# A nanobody against a CRP-like cAMP-binding protein

The starting design was a 123-residue nanobody directed at a CRP-like cAMP-binding protein from Arcticibacter, of which the sequence shown may be one domain. No binder here was made or assayed; structures and binding outcomes alike were computed.

Target: MRNHPLIQKLSEFGNLSDEVIAQILDALKLIELPKEKVVLREGFTNRNIYFLETGIVRRYNISQVGHQKTTGFIPNCTFFTDLDSFERRKASNSTFNTETSCVIYSLDYFKLKALLDANSSLRELVTIVKEHYSRRYIQTKDFLATEPIEKRVKMLVDELPMVMDTCRKRDIVSYLRTNSQTYNFTLKNLLQSGKK

Starting nanobody: QVQLQESGGGLVQAGDSLRLSCAASGRTFSIDAMGWFRQAPGKEREFVAASFGGIIYRDSVKGRFTISRNNAKNTVYLQMNSLKPEDTAVYYCVALTDIDYVDIDYYADKLYWGQGTQVTVSS

Numbering is sequential along each chain, and residues belong to the nanobody unless assigned to the target.

Framework Phe37 and Phe47, with Phe52 of CDR2, lay along a target helix bearing Phe110, Lys111, Ala114 and Leu115. Ile56 reached a second helix at target Gln23, while CDR3 extended toward target Ile31, Phe44 and Arg47. Asp32 formed salt bridges with target Lys29 and Lys111, and Asp98 also paired with that Lys29.

Each mutant was compared with the parent, the best design up to that point.

## Asp32 to Leu and Gly53 to Leu

Asp32 in CDR1 bridged the two target lysines, and Gly53 in CDR2 grazed target Asp26. Binding was predicted to be severely impaired, and the parent was kept. The mutant could not be placed on the target with confidence. Removing a carboxylate from between two positive charges is a plausible cause, although Leu53 may have contributed.

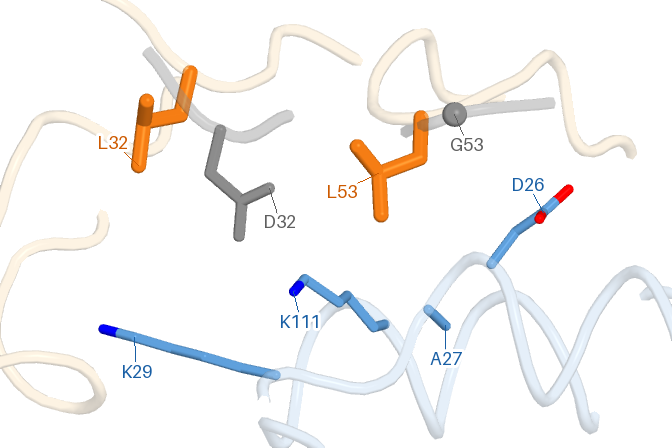
Asp32 to Leu and Gly53 to Leu near target Asp26, Ala27, Lys29 and Lys111, with old side chains gray, new ones orange and target residues blue. Each close-up shows one of several predicted models, with close polar atoms joined by dashes; some don't hold up in repeat predictions, and the text doesn't count them.

## Tyr57 to His and Lys110 to Ala

Tyr57 in CDR2 lightly touched target Ala118, and Lys110 in CDR3 brushed target Asn48 and Asp108. The change seemed to help in the model, and this mutant became the parent. His57 remained marginal, and Ala110 just reached target Arg47. Asp109 gained a salt bridge to that arginine, and Tyr101 packed against target Val39. Removing a positive charge near the arginine may have let CDR3 settle, but neither substitution was tried alone.

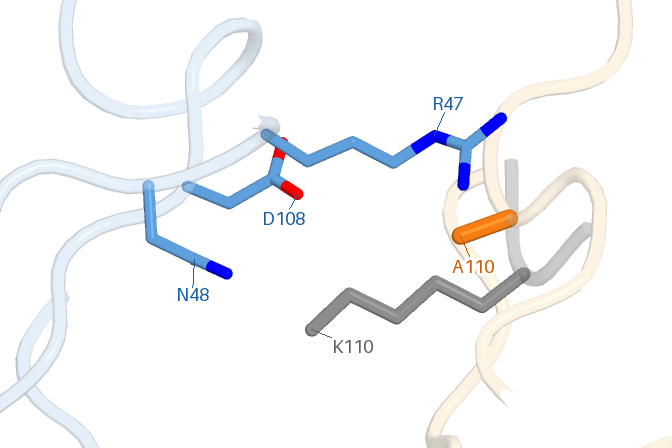
Lys110 to Ala, with target Arg47, Asn48 and Asp108.

## Ala33 to Val and Gly53 to Ser

Ala33 in CDR1 rested on target Phe110, and Gly53 lay at the edge of target Asp26. The result was a large loss of predicted affinity, so neither substitution was retained. Val33 added contact with target Lys111, and Ser53 hydrogen-bonded to target Asp26. However, Ile56 left target Gln23 and Leu115, and Tyr101 left target Leu33. The local gains may have come at the expense of packing elsewhere.

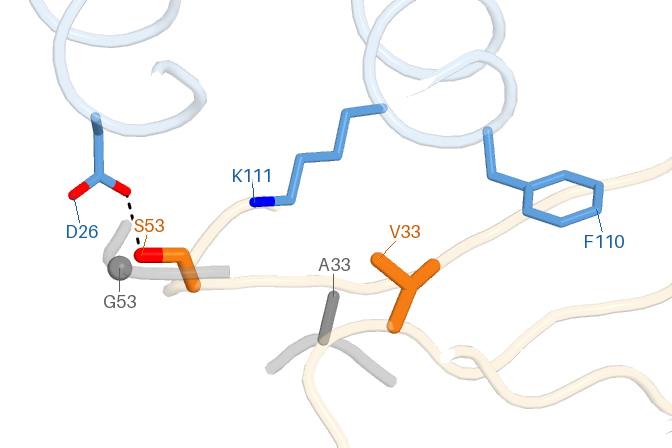
Ala33 to Val and Gly53 to Ser, with target Asp26, Phe110 and Lys111.

## Phe29 to Asp and His57 to Met

Phe29 in CDR1 had no lasting contact with the target, and His57 skimmed target Ala118. The mutant was predicted to bind less well and was set aside. Neither position gained a contact. Ile56 picked up target Ala114, but Tyr101 lost target Leu33 and Val39, including a hydrogen bond to the latter's backbone. Phe29 commonly supports the CDR1 fold, so a charge there might have acted indirectly.

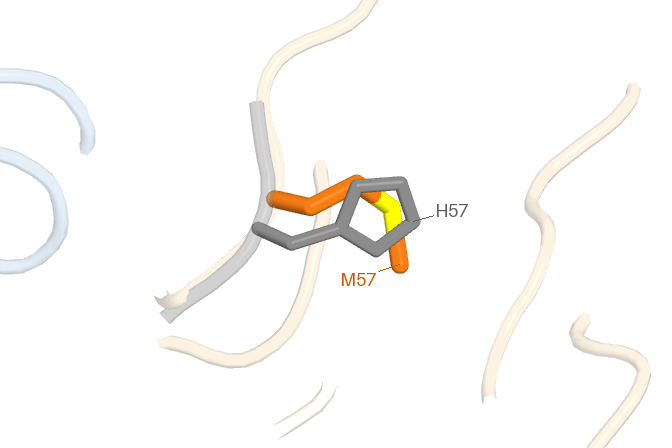
His57 to Met, with no target residue near enough to be drawn.

## Gly53 to Ser and His57 to Met

These CDR2 residues made only glancing contacts, Gly53 with target Asp26 and His57 with target Ala118. The change appeared to hurt modelled binding, and the parent stood. Ser53 packed on target Asp26 and hydrogen-bonded to its backbone, Met57 stayed peripheral, and Tyr107 gained target Phe44. These added contacts do not explain the decline.

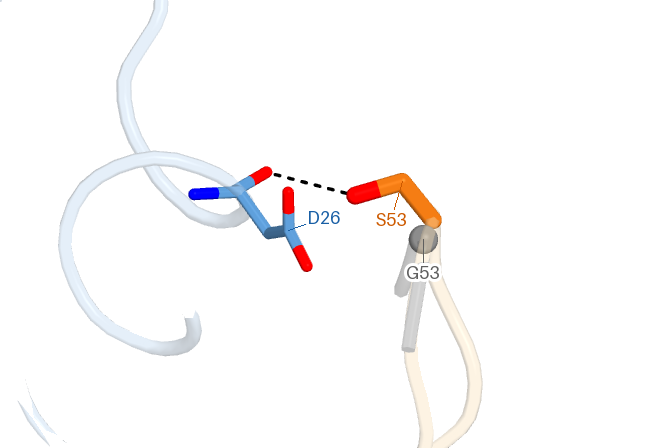
Gly53 to Ser, with target Asp26.

## Ala33 to Val and Asp105 to Ala

Ala33 packed on target Phe110, while Asp105 in CDR3 lay loosely against the target loop carrying Arg41 and Phe44. Predicted affinity fell sharply, and the mutant was dropped. Val33 contacted target Lys111 instead of Phe110, and Ala105 only brushed target Phe44. Leu96 lost target Phe110 and Lys111, and Tyr101 lost its hydrogen bond to target Val39. In this combination, disturbed central packing was the likely cost.

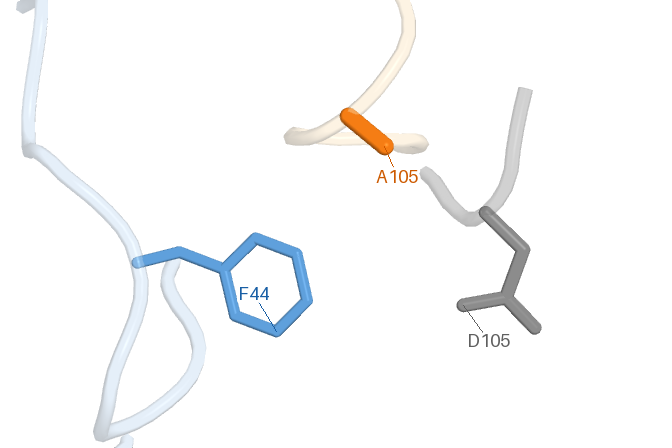
Asp105 to Ala near target Phe44, with the old binder superposed on the new pose.

## Gly53 to Ser and Asp105 to Ala

Gly53 bordered target Asp26, and Asp105 bordered target Arg41 and Phe44. Computed binding was impaired, leaving the parent in place. Ser53 packed on target Asp26, and Ala105 made only faint contacts along the target loop. Tyr101 again lost target Leu33 and Val39. Removing an acid near target Arg41 may have loosened CDR3, although serine at 53 had also accompanied earlier losses.

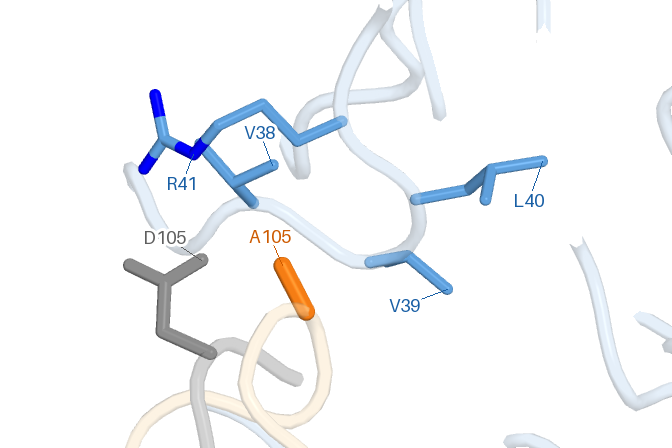
Asp105 to Ala near target Val38, Val39, Leu40 and Arg41, with the old binder superposed on the new pose.

## Ile55 to Gly and His57 to Met

Ile55 in CDR2 scarcely reached target Gln23, and His57 scarcely reached target Ala118. The change was predicted to help, and both substitutions passed into the new parent. Gly55 made no lasting contact, and Met57 remained marginal. The backbone of Gly53 gained a hydrogen bond to target Asp26, although Ala33, Ile56 and Tyr101 each gave up some packing. Glycine may have eased the CDR2 turn, an inference consistent with Met57 having brought no gain alongside other partners.

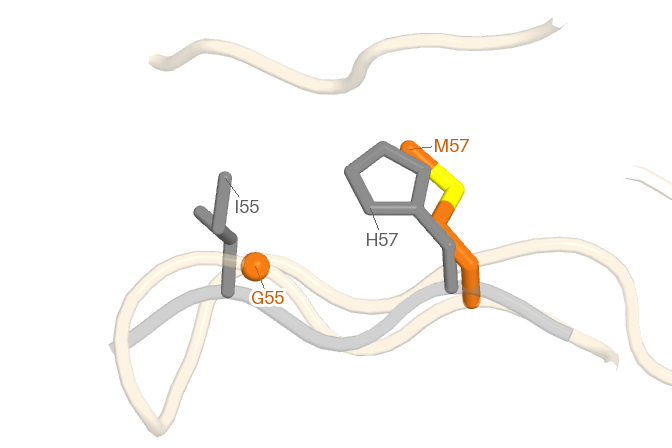
His57 to Met and Ile55 to Gly, with no target residue within drawing range.

## Ile56 to Leu and Asp105 to Gln

In the new parent, Ile56 packed on target Gln23 and Ala114, and Asp105 formed a salt bridge with target Arg41. The outcome was a loss of predicted affinity, and both original residues stayed. Leu56 additionally reached target Leu115 and Ala118, while Gln105 packed on target Arg41 and Phe44. The salt bridge and the Gly53 hydrogen bond disappeared, suggesting that broader packing did not repay the lost polar interactions.

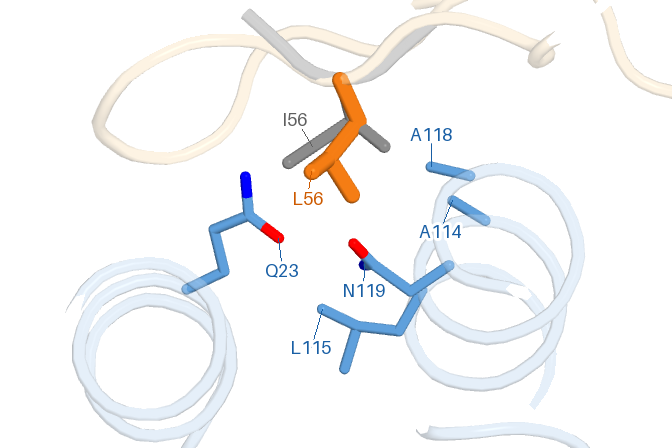
Ile56 to Leu, with target Gln23, Ala114, Leu115, Ala118 and Asn119.

## Met57 to Leu and Tyr107 to Val

Met57 grazed target Ala118, and Tyr107 in CDR3 grazed target Arg47, Asn48 and Tyr50. Predicted binding was essentially unchanged, and the parent was retained. Leu57 kept the light contact, Val107 touched only target Arg47, and the Gly53 hydrogen bond was lost. Both side chains probably lay too near the rim to matter much.

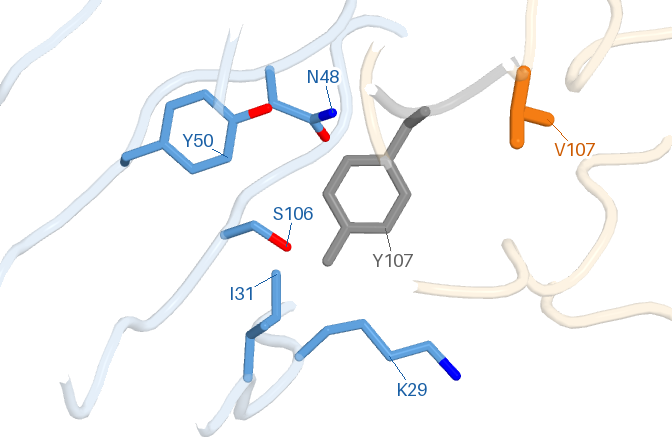
Tyr107 to Val, with target Lys29, Ile31, Asn48, Tyr50 and Ser106.

## Asp32 to Ile and Leu96 to Trp

Asp32 paired with target Lys111, and Leu96 in CDR3 packed on target Asp108, Phe110 and Lys111. The change seemed to hurt badly in the model and was not adopted. Ile32 hardly touched the lysine. Trp96 kept much of the packing and hydrogen-bonded to target Asp108, but Val94 lost target Phe110. New salt bridges from Arg58 to target Asp117 and from Asp109 to target Lys111 did not compensate. The missing acid, the bulky indole or both could have been responsible.

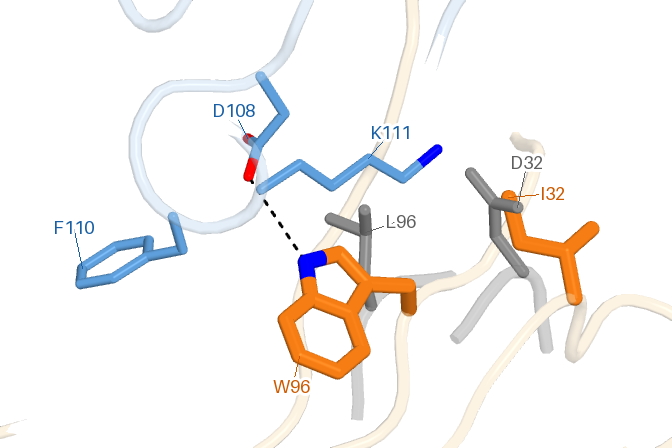
Leu96 to Trp and Asp32 to Ile, with target Asp108, Phe110 and Lys111.

## Ala33 to Val and Gly53 to Tyr

Ala33 now only brushed target Phe110 and Lys111, and Gly53 held target Asp26 through its backbone. Predicted affinity rose, and this mutant became the parent. Val33 packed on both its target neighbors. Tyr53 preserved the backbone bond, lay along target Glu19, Ala22, Gln23 and Asp26, and hydrogen-bonded to that glutamate. Phe47 gained target Phe110, and Asp59 engaged target Asp117 and Ala118.

Tyrosine can span helical turns and offer a distant hydroxyl, which neither serine nor leucine can do. It may explain the gain, since Val33 had accompanied large losses before, but the background had also changed.

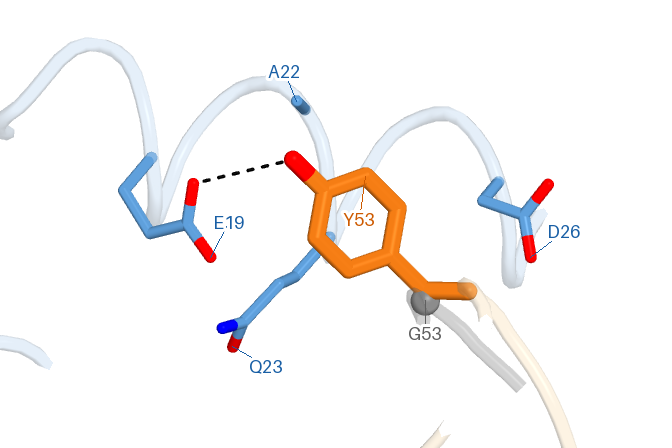
Gly53 to Tyr, with target Glu19, Ala22, Gln23 and Asp26.

## Ala50 to Leu and Met57 to Glu

Ala50 in CDR2 packed on target Phe110, and Met57 lay lightly against target Ala118. Binding was predicted to be greatly impaired, so the parent stayed. No reliable pose emerged. Leucine may have crowded target Phe110, or glutamate may have been repelled by target Asp117.

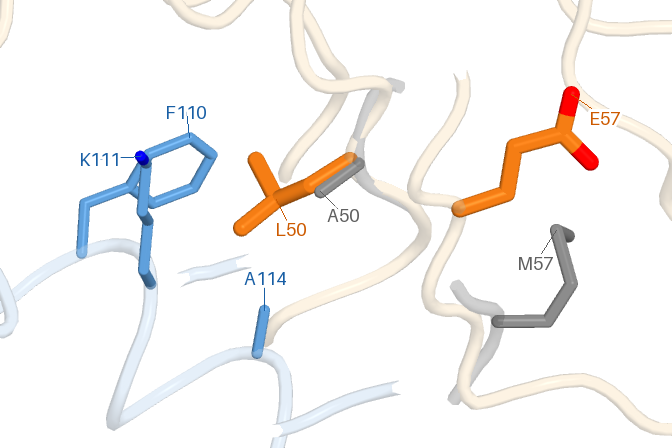
Ala50 to Leu and Met57 to Glu, laid onto the parent's pose near target Phe110, Lys111 and Ala114.

## Met57 to Leu and Asp59 to Leu

Met57 skimmed target Ala118. Asp59 in CDR2 packed on that residue and shared a backbone-to-backbone hydrogen bond with target Asp117. The change appeared to do serious harm to modelled binding and was discarded. The mutant had no dependable placement. Leu57 had been tolerated earlier, so suspicion falls on Leu59. Leucine can make the same backbone bond, but aspartate may have helped hold the local conformation.

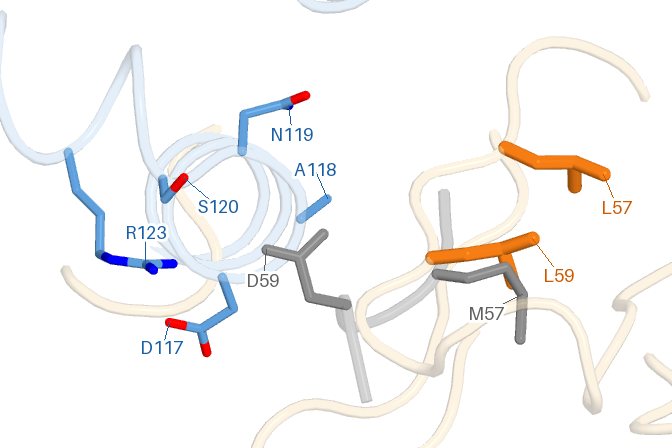
Asp59 to Leu and Met57 to Leu, laid onto the parent's pose near target Asp117, Ala118, Asn119, Ser120 and Arg123.

## Gly35 to Glu and Leu96 to Phe

Gly35 in CDR1 just touched target Phe110, and Leu96 packed on target Asp108, Phe110 and Lys111. A large loss of affinity was predicted, and the parent was kept. The pose shifted, with Glu35 brushing target Phe110 and Ala114 and Phe96 packing only on target Phe110. Val33 and Phe37 lost that ring, and Asp32 lost target Lys29, despite new contacts from Ile56, Thr97 and Asp100. Added bulk and charge probably disrupted the nonpolar center.

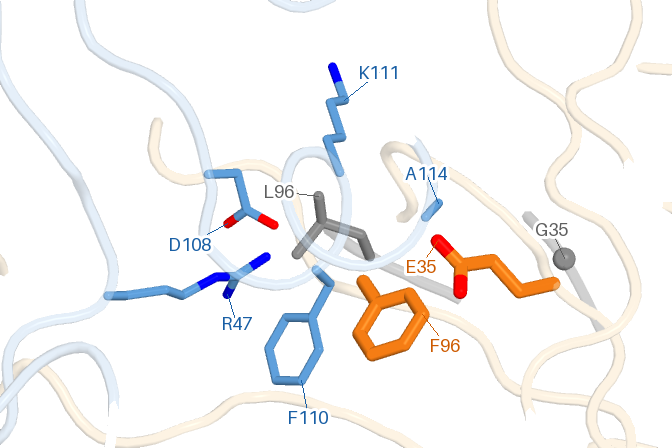
Leu96 to Phe and Gly35 to Glu, with target Arg47, Asp108, Phe110, Lys111 and Ala114.

## The final design

The best design carried Ala33 to Val, Gly53 to Tyr, Ile55 to Gly, Tyr57 to Met and Lys110 to Ala. It was predicted to bind far better than the start, with a confidently modelled interface.

Final nanobody: QVQLQESGGGLVQAGDSLRLSCAASGRTFSIDVMGWFRQAPGKEREFVAASFYGGIMRDSVKGRFTISRNNAKNTVYLQMNSLKPEDTAVYYCVALTDIDYVDIDYYADALYWGQGTQVTVSS

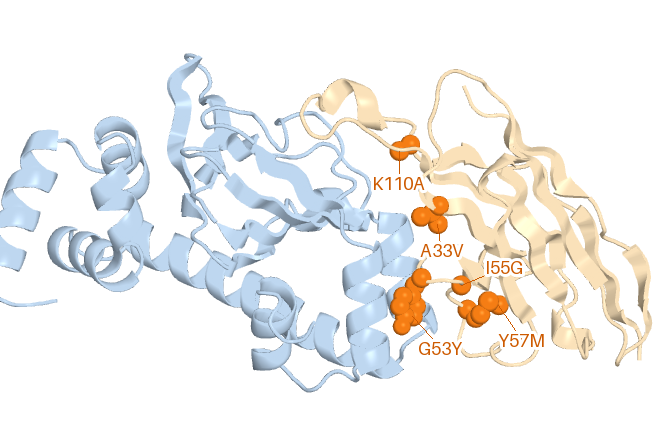
The final complex, with the target pale blue, the binder pale orange and side chains that differ from the start as orange spheres.

## What the target asks of a binder

The predictions favor a close nonpolar fit around target Phe110, supplied by Val33, Phe37, Phe47, Ala50, Val94, Leu96 and Leu111, with Phe52 and Ile56 covering the adjoining helical surface. They favor acids at 32 and 98 facing the target's Lys29 and Lys111 patch, and tyrosine at 53 along the target helix from Glu19 to Asp26. Flexible Gly55, small Ala110, and aspartates at 59 and 105 complete the preferred pattern. Position 57 appears to accept methionine or leucine.

The predictions disfavor hydrophobic replacements for Asp32 or Asp59, serine at 53, aromatic rings at 96, and added bulk or charge at 35 and 50. Because substitutions always came in pairs, these preferences for individual positions remain inferences.